# Fitting a minibinder to a heme-binding protein

One lysine stands out on the surface we are about to explore. It is the only positively charged side chain in a patch of hydrophobic, polar and acidic residues on our target, a heme-binding protein.

Here is the target: MKKILMLAALCSLGSLSAFSANATITQTILSAEDAAKLITVATEKAQSLHANVCIAIVDQAGQLMSFKRMDNAPVGCIDSSILKARAGALYHTPTDKYMGRANGAEPAIATLPGMVPLGGGNPIVYRDAVIGSVGVSGSANPNEIEIAKAAAESLK

And here is our starting minibinder, 67 residues long: DDFDDDELRRLARKYPAFNAMSERFSNADFMLEFAADFGLDRSEYRVFADALGFEYDEREVARMLPR

Predicted starting complex, target first:
Amino acid sequence: MKKILMLAALCSLGSLSAFSANATITQTILSAEDAAKLITVATEKAQSLHANVCIAIVDQAGQLMSFKRMDNAPVGCIDSSILKARAGALYHTPTDKYMGRANGAEPAIATLPGMVPLGGGNPIVYRDAVIGSVGVSGSANPNEIEIAKAAAESLK
Amino acid sequence: DDFDDDELRRLARKYPAFNAMSERFSNADFMLEFAADFGLDRSEYRVFADALGFEYDEREVARMLPR
């Protein structure tokens, strides 16, 4: 009788438990300062090619961090550079890798959410992680590819 | 139809990725940028633009696209 009452009293003192997080992750985030430096690198590369472009720098979620429209770049390059940058960030691959496939046997690639299967989007890779992307539009596509690549690879 | 559906079908087969994107987007400004990147000429772009109801600036089309 007394032993059972002591066990019941102990069970009634139970508390709500919370668990400690032990499955969180840490992510490297592209800084605003480095995003601005990438714009400078891309601008210098565009000038060397005599190209007038828009340059967009996005984070790893494809959200805009920094943007420049060079003088005489067509207004359509504003949204297209941002969309190219986002595709690089979301799909972790330079967007020119999709061009031949999408324009050939695999046009369904162009229907993927946030996909722009055109050259000019380039992931920014830091220590094997995609931390953002560069998007370039407003010139001939080979120029856009080269500018985006030069800027994205300049971060070391 | 007020336009040549056969020409539009032909062009959709020539530019399948551009055609798929043109069904997703209706903003004429950046569709012109995509047309330039895919290598459409002015007459090809106008067929898509007219069929989809894009308004476009003929000066920008002439500047961005070959004849």

Every structure and outcome you will meet is a model's prediction, not an experimental finding. Each variant makes one or two swaps in the best binder so far, which we call the template, and is judged against it.

## 1. F34H and R63E

We evaluate binding for F34H with R63E, and the pair is predicted to hurt it. The binder trades a hydrophobic ring for a polar one in helix 3 and reverses a charge in helix 5. Neither design docks reliably, so contacts cannot tell us why.

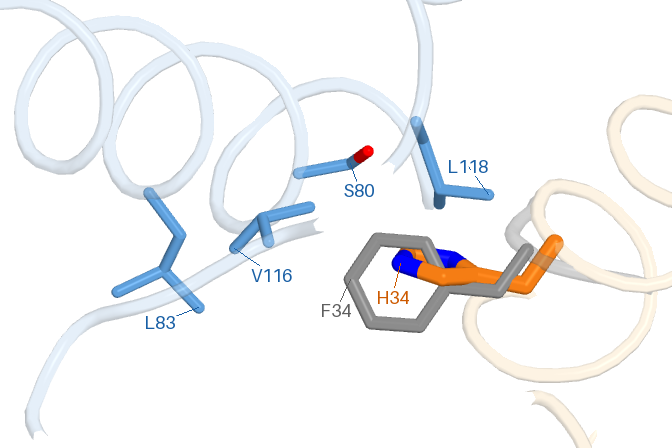
F34H, with the old side chain gray, the new one orange, and target residues Ser80, Leu83, Val116 and Leu118 blue. Here and below, any dashes link polar atoms that lie close in one sampled model; the text follows the consensus of the predictions, so the two can differ.

## 2. R24Q and E33Q

The predicted effect of R24Q with E33Q, judged against the template, is neutral. Glutamine replaces a positive charge in binder helix 2 and a negative one in helix 3. The binder's placement stays uncertain, and we keep neither swap.

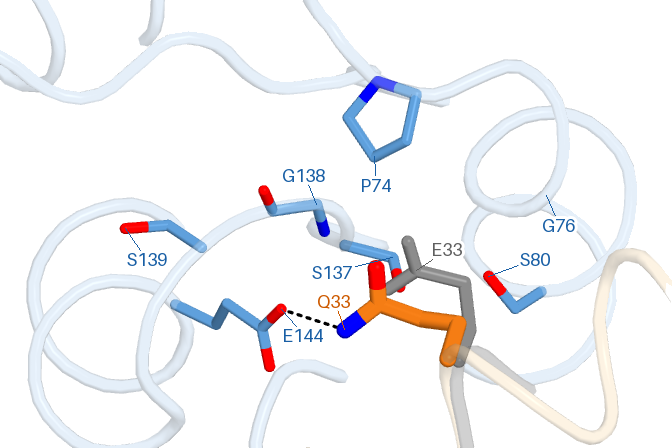
E33Q, with target residues including Pro74, Ser80, Gly138 and Glu144.

## 3. R67E

For R67E, computed affinity shows no real departure from the template. This reverses the charge on the binder's last residue, in a loop, and still gives no dependable pose. Arg67 stays.

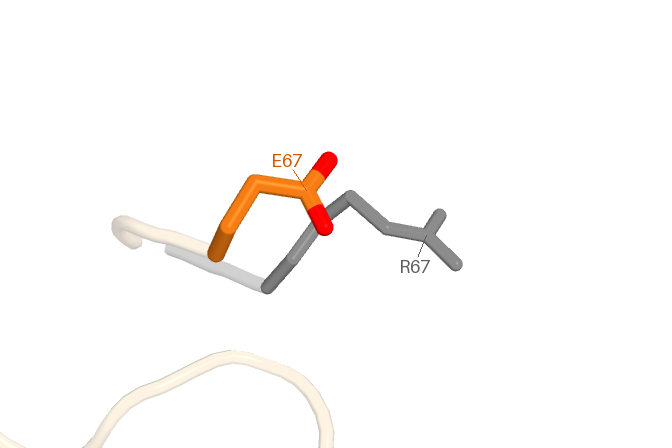
R67E, with no target residue near enough to draw.

## 4. E33A and R63L

Think of E33A with R63L as a downgrade to predicted binding. Charged residues in binder helices 3 and 5 become nonpolar. Both variants that remove Arg63 fare worse, but each carries another swap and neither docks clearly, so the cause stays open.

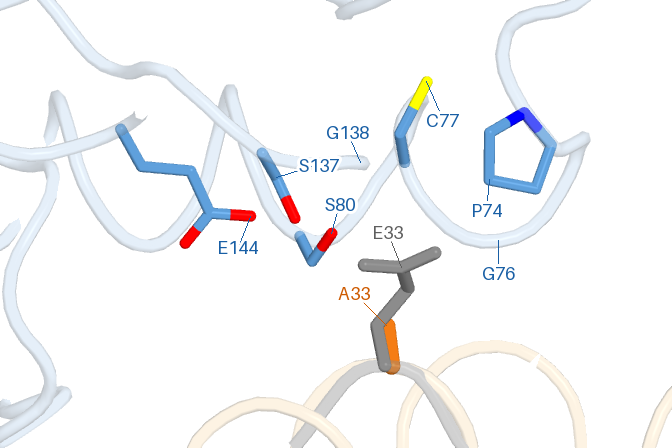
E33A, with target residues including Pro74, Gly76, Cys77 and Glu144.

## 5. A17H

When we evaluate A17H, it hurts modelled binding. A methyl group in binder helix 2 becomes a larger, polar ring. The position may prefer something small, though without a trustworthy pose that is only an inference.

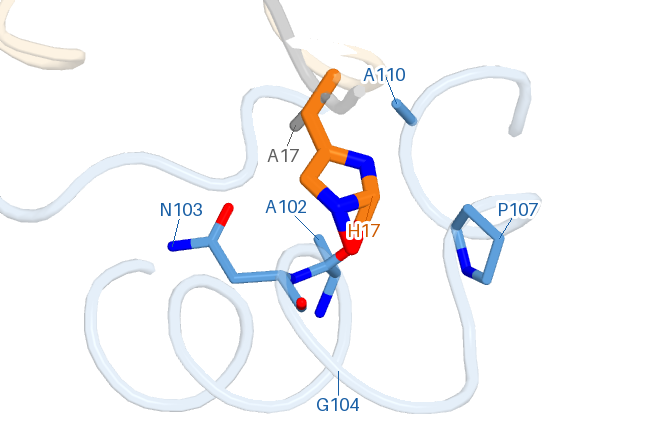
A17H, with target residues Ala102, Asn103, Gly104, Pro107 and Ala110.

## 6. E60K

Against the template, the expected effect of E60K on binding is neutral. Turning an acid into a base in binder helix 5 leaves the docking unresolved, and the swap is not carried forward.

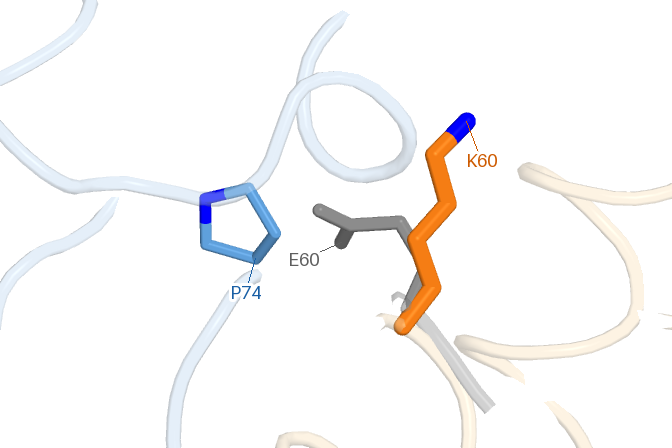
E60K, with the target's Pro74.

## 7. Y15E

With Y15E, predicted affinity declines from the template. A binder loop gives up an aromatic ring and adds a negative charge to an already acidic chain. Either change could matter, and we have no reliable contacts to decide between them.

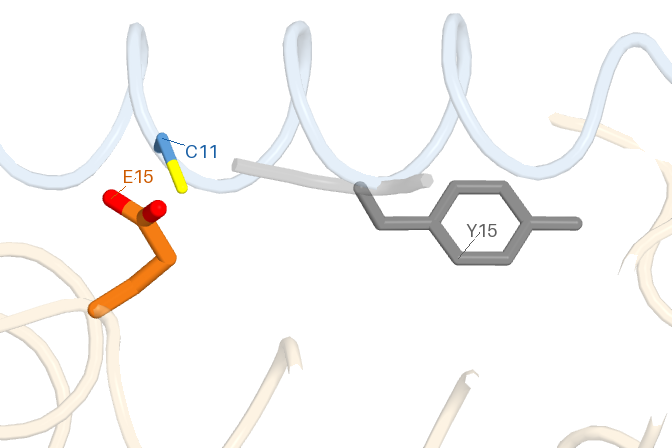
Y15E, with the old binder laid onto the new pose and target Cys11 drawn.

## 8. A20F and N27Y

Think of A20F with N27Y as a step down in computed binding. Bulky aromatics enter binder helix 2 and the following loop, yet no definite interface emerges. Our template is still the starting design.

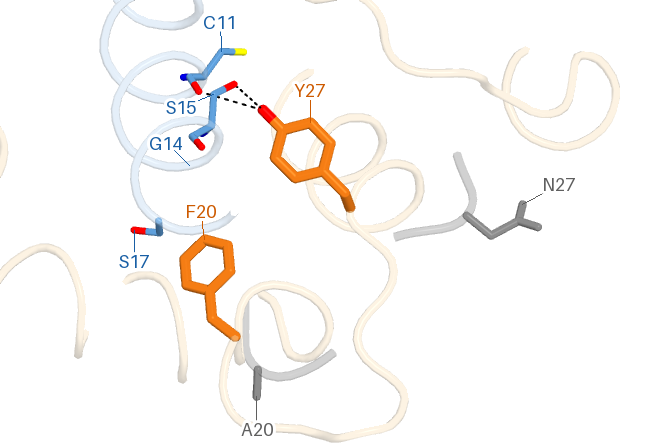
A20F and N27Y, with the old binder laid onto the new pose, and target Cys11, Gly14, Ser15 and Ser17.

## 9. D41T

We evaluate D41T, and it greatly helps predicted binding. The binder now takes a well-defined position, although its Thr41, in a loop, makes no lasting contact with the target. Perhaps shedding a charge or reshaping the loop helps indirectly. This variant becomes the template.

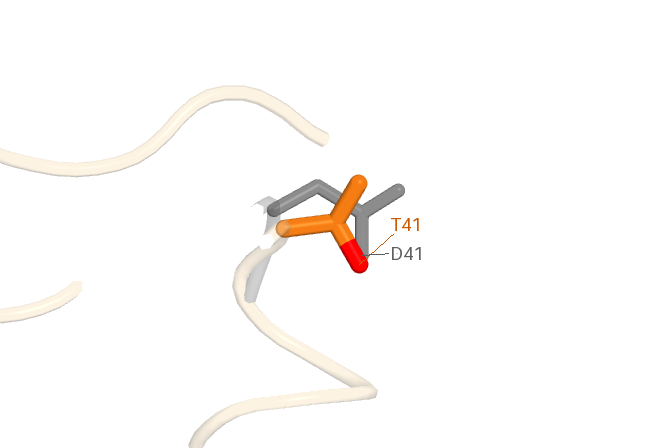
D41T, with no target residue close enough to show.

## 10. R24V and D37H

The effect of R24V with D37H is a large reduction in predicted binding. In the template, binder Arg24 hydrogen-bonds to the backbone of target Met115. Binder Asp37, on helix 3, forms a salt bridge with that lone target lysine, Lys84, and rests against Leu118 and Asn141.

Valine's side chain cannot hydrogen-bond, and histidine lacks the negative charge. Either loss could explain why the pose becomes uncertain.

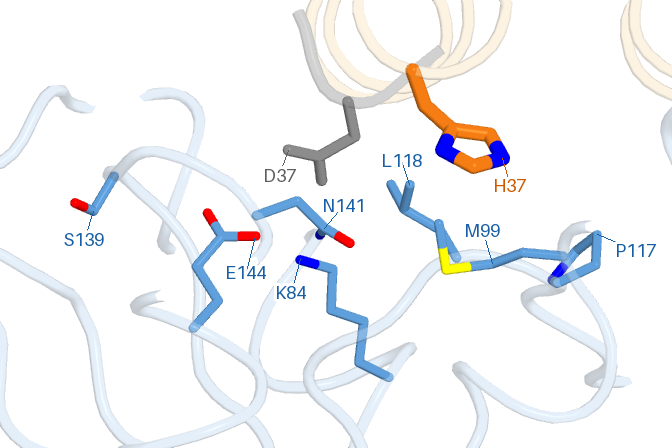
D37H, with target residues including Lys84, Leu118, Asn141 and Glu144.

## 11. A20L and M64F

For A20L with M64F, computed affinity falls far below the template's. Binder Ala20 only grazes target Ala110 and Thr111, while binder Met64, on helix 5, leans on target Pro74. After the swaps, the docking is no longer dependable. A bigger leucine or a stiffer ring may fit poorly, but we cannot separate them.

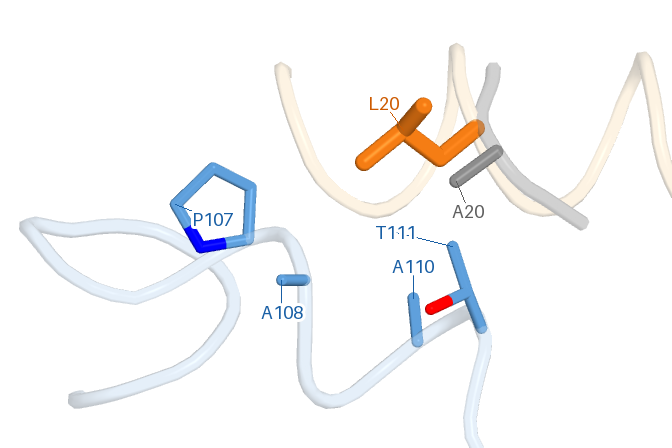
A20L, with target residues Pro107, Ala108, Ala110 and Thr111.

## 12. F3Y and F30L

Think of F3Y with F30L as a large upgrade to predicted binding. Position 3, in binder helix 1, has no persistent target contact either way. On helix 3, Leu30 sits against target Asp79, Ser80 and Leu83, just as phenylalanine does.

The gains appear along binder helix 2: Ala17 meets target Asn103, Met21 meets target Val116, and Arg24 hydrogen-bonds to the backbone of target Ala110. The smaller leucine may let the binder seat better, though neither swap is tested alone. Both enter the template.

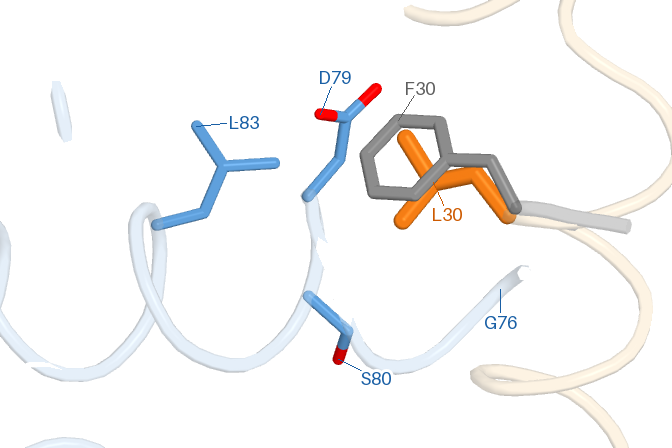
F30L, with target residues Gly76, Asp79, Ser80 and Leu83.

## 13. F18Q and M21A

Evaluated together, F18Q and M21A badly hurt modelled binding. On binder helix 2, Phe18 merely brushes target Asn103, but Met21 lies across target Ala110, Val116 and Pro117. The variant has no settled pose. Alanine is probably too short for that hydrophobic patch, and losing Phe18 might also disturb the binder's fold.

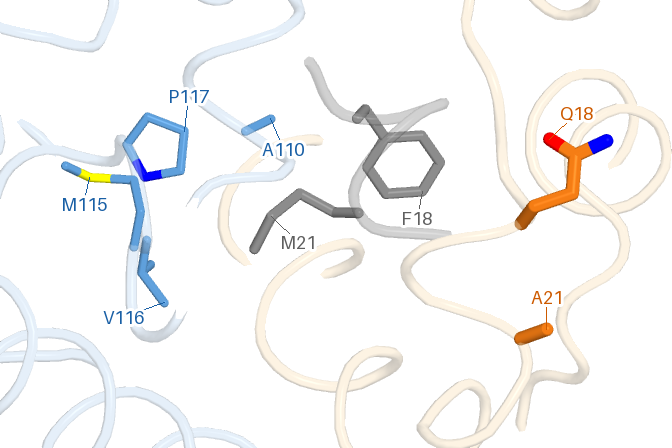
M21A and F18Q, with the variant laid onto the earlier design's pose, and target Ala110, Met115, Val116 and Pro117.

## 14. F18H and F25W

Judged against the template, F18H with F25W reduces expected binding. Binder Phe25, in a loop, rests on target Leu83, a natural hydrophobic pairing. Neither Trp25 nor His18 keeps hold of the target.

Binder Phe34 picks up Leu83, but helix 2 loses its hydrogen bonds to target Asn103 and Ala110 and its packing against Val116. That suggests a shift in how the binder sits.

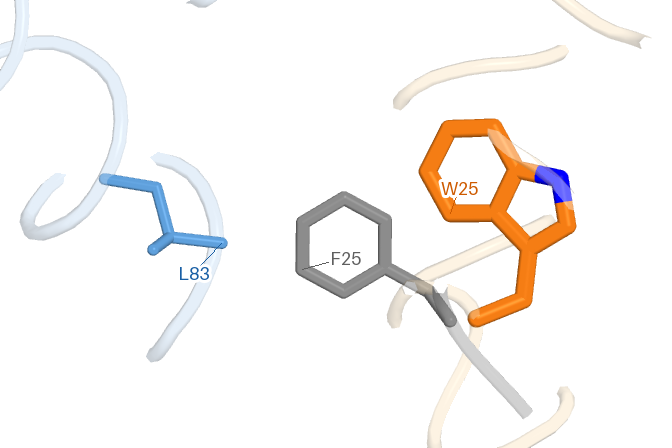
F25W, with the target's Leu83.

## 15. Y3L and M64R

With Y3L and M64R, predicted affinity improves over the template. Binder position 3 still makes no consistent contact. Arg64 keeps methionine's packing against target Pro74 and adds a hydrogen bond to the backbone of target Ser139. Meanwhile, binder Glu33 gains target Pro74, giving up Ser80 and a hydrogen bond to the Gly138 backbone.

Arginine's long stem and polar tip plausibly explain the gain, although the swaps are not separated. We carry both forward.

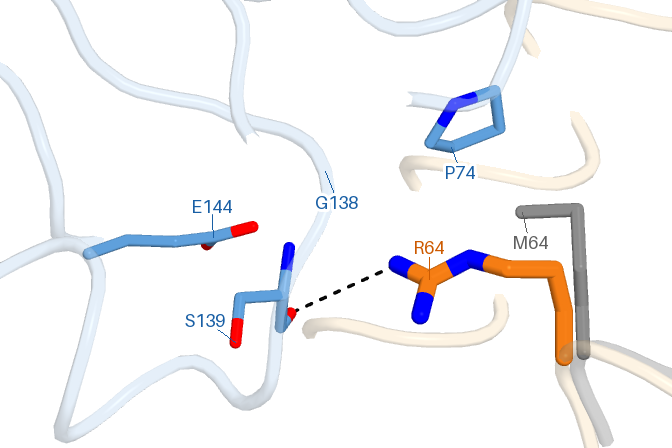
M64R, with target residues Pro74, Gly138, Ser139 and Glu144.

## 16. Y15A and R64N

Think of Y15A with R64N as a large downgrade to computed binding. Binder Asn64, presumably too short, loses both target Pro74 and Ser139. Ala15 loses tyrosine's light touch on target Asn103, and binder Pro16 and Ala17 let go of that residue too. New contacts from binder helix 3 to target Ser80 and Gly138 apparently cannot compensate.

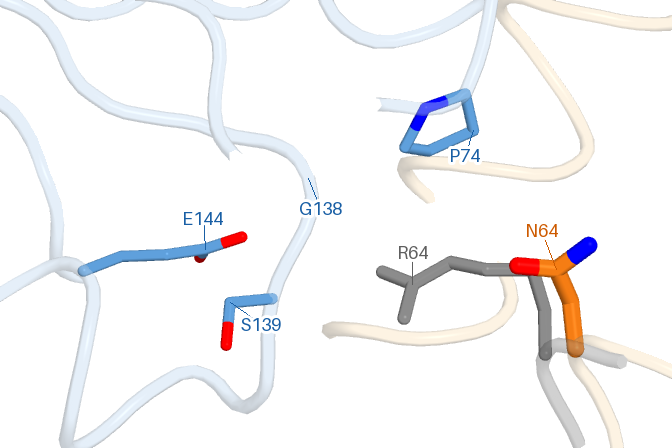
R64N, with target residues Pro74, Gly138, Ser139 and Glu144.

## 17. Y15A and D29K

We evaluate Y15A with D29K, and predicted binding suffers severely. In the template, Tyr15 skims target Asn103 and Asp29, on helix 3, lies against target Val75. The variant cannot be placed reliably. Every variant that replaces Tyr15 fares worse, hinting that its ring supports the binder's loop, though the charge reversal may also contribute here.

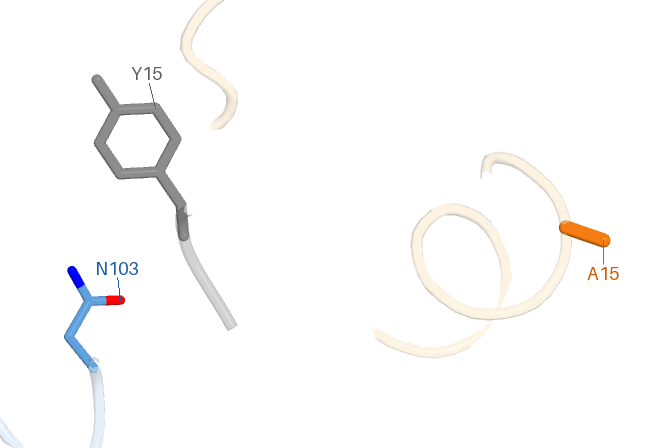
Y15A, with the variant laid onto the earlier design's pose and target Asn103 drawn.

## 18. F25A and D37S

The modelled effect of F25A with D37S is a steep reduction in binding. Binder Ala25 no longer holds target Leu83. Ser37 still touches target Leu118, but loses Asn141 and the Lys84 salt bridge. Further off, binder Ala17 releases target Asn103.

Removing the aspartate should ease repulsion from nearby target Glu144, but any such benefit seems outweighed.

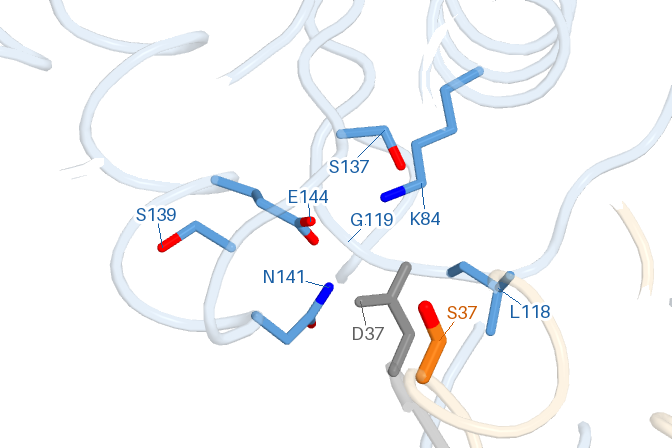
D37S, with target residues including Lys84, Leu118, Asn141 and Glu144.

## 19. D37W and R64Q

For D37W with R64Q, expected affinity declines sharply from the template, and no clear pose remains. Tryptophan puts a bulky, uncharged ring where the binder pairs with target Lys84. Glutamine has less reach than arginine toward target Pro74 and Ser139. Either could be responsible, and we keep neither.

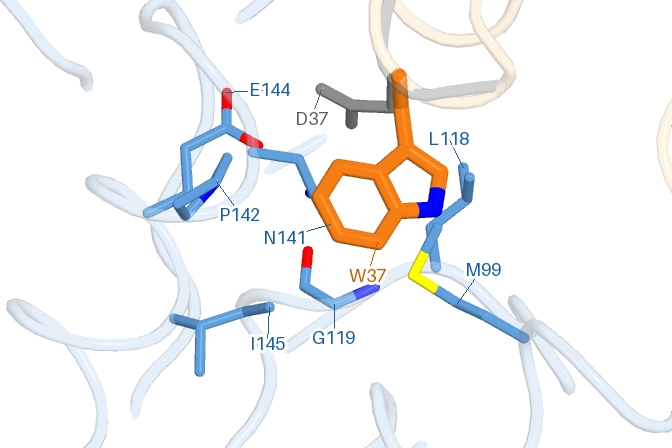
D37W, with the variant laid onto the earlier design's pose, and target residues including Met99, Leu118, Asn141 and Glu144.

## What this target wants

The best design is variant 15, which differs from the start by F3L, F30L, D41T and M64R. It is predicted to bind far better, through a confidently modelled interface.

Here is its sequence: DDLDDDELRRLARKYPAFNAMSERFSNADLMLEFAADFGLTRSEYRVFADALGFEYDEREVARRLPR

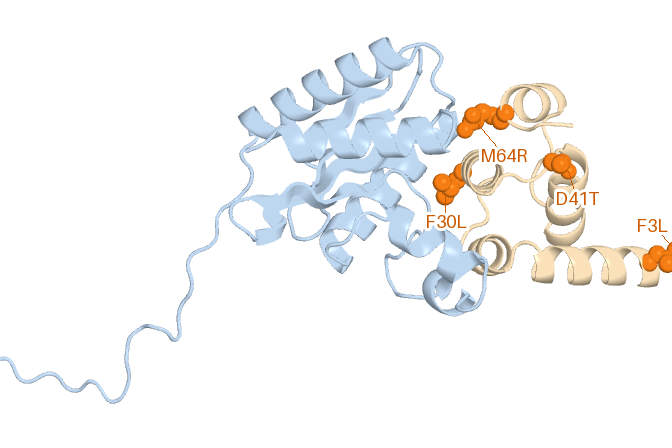
The whole final complex, with the target pale blue, the binder pale orange, and side chains that differ from the start as orange spheres.

The predictions favor a hydrophobic center. Binder Met21 covers target Val116 and Pro117, Phe25 and Leu30 meet target Leu83, and Phe34 and Phe38 meet target Leu118.

Around it, they favor well-placed polar groups: an acid at binder position 37 for target Lys84, and long hydrogen-bond donors at 24 and 64 for the target backbone at Ala110, Met115 and Ser139. The binder's compact Pro16 and Ala17 fit against target Asn103, while its Asp29 and Glu33 line the target stretch from Pro74 to Cys77. They also favor the binder's Thr41 and Tyr15, despite little or no direct contact.

They argue against removing the acid at 37, shortening those arginines, trimming Met21 or Phe25 to alanine, or adding bulk at 17, 20 or 25. Most of these lessons come from paired swaps, so treat each single position as a hypothesis to test.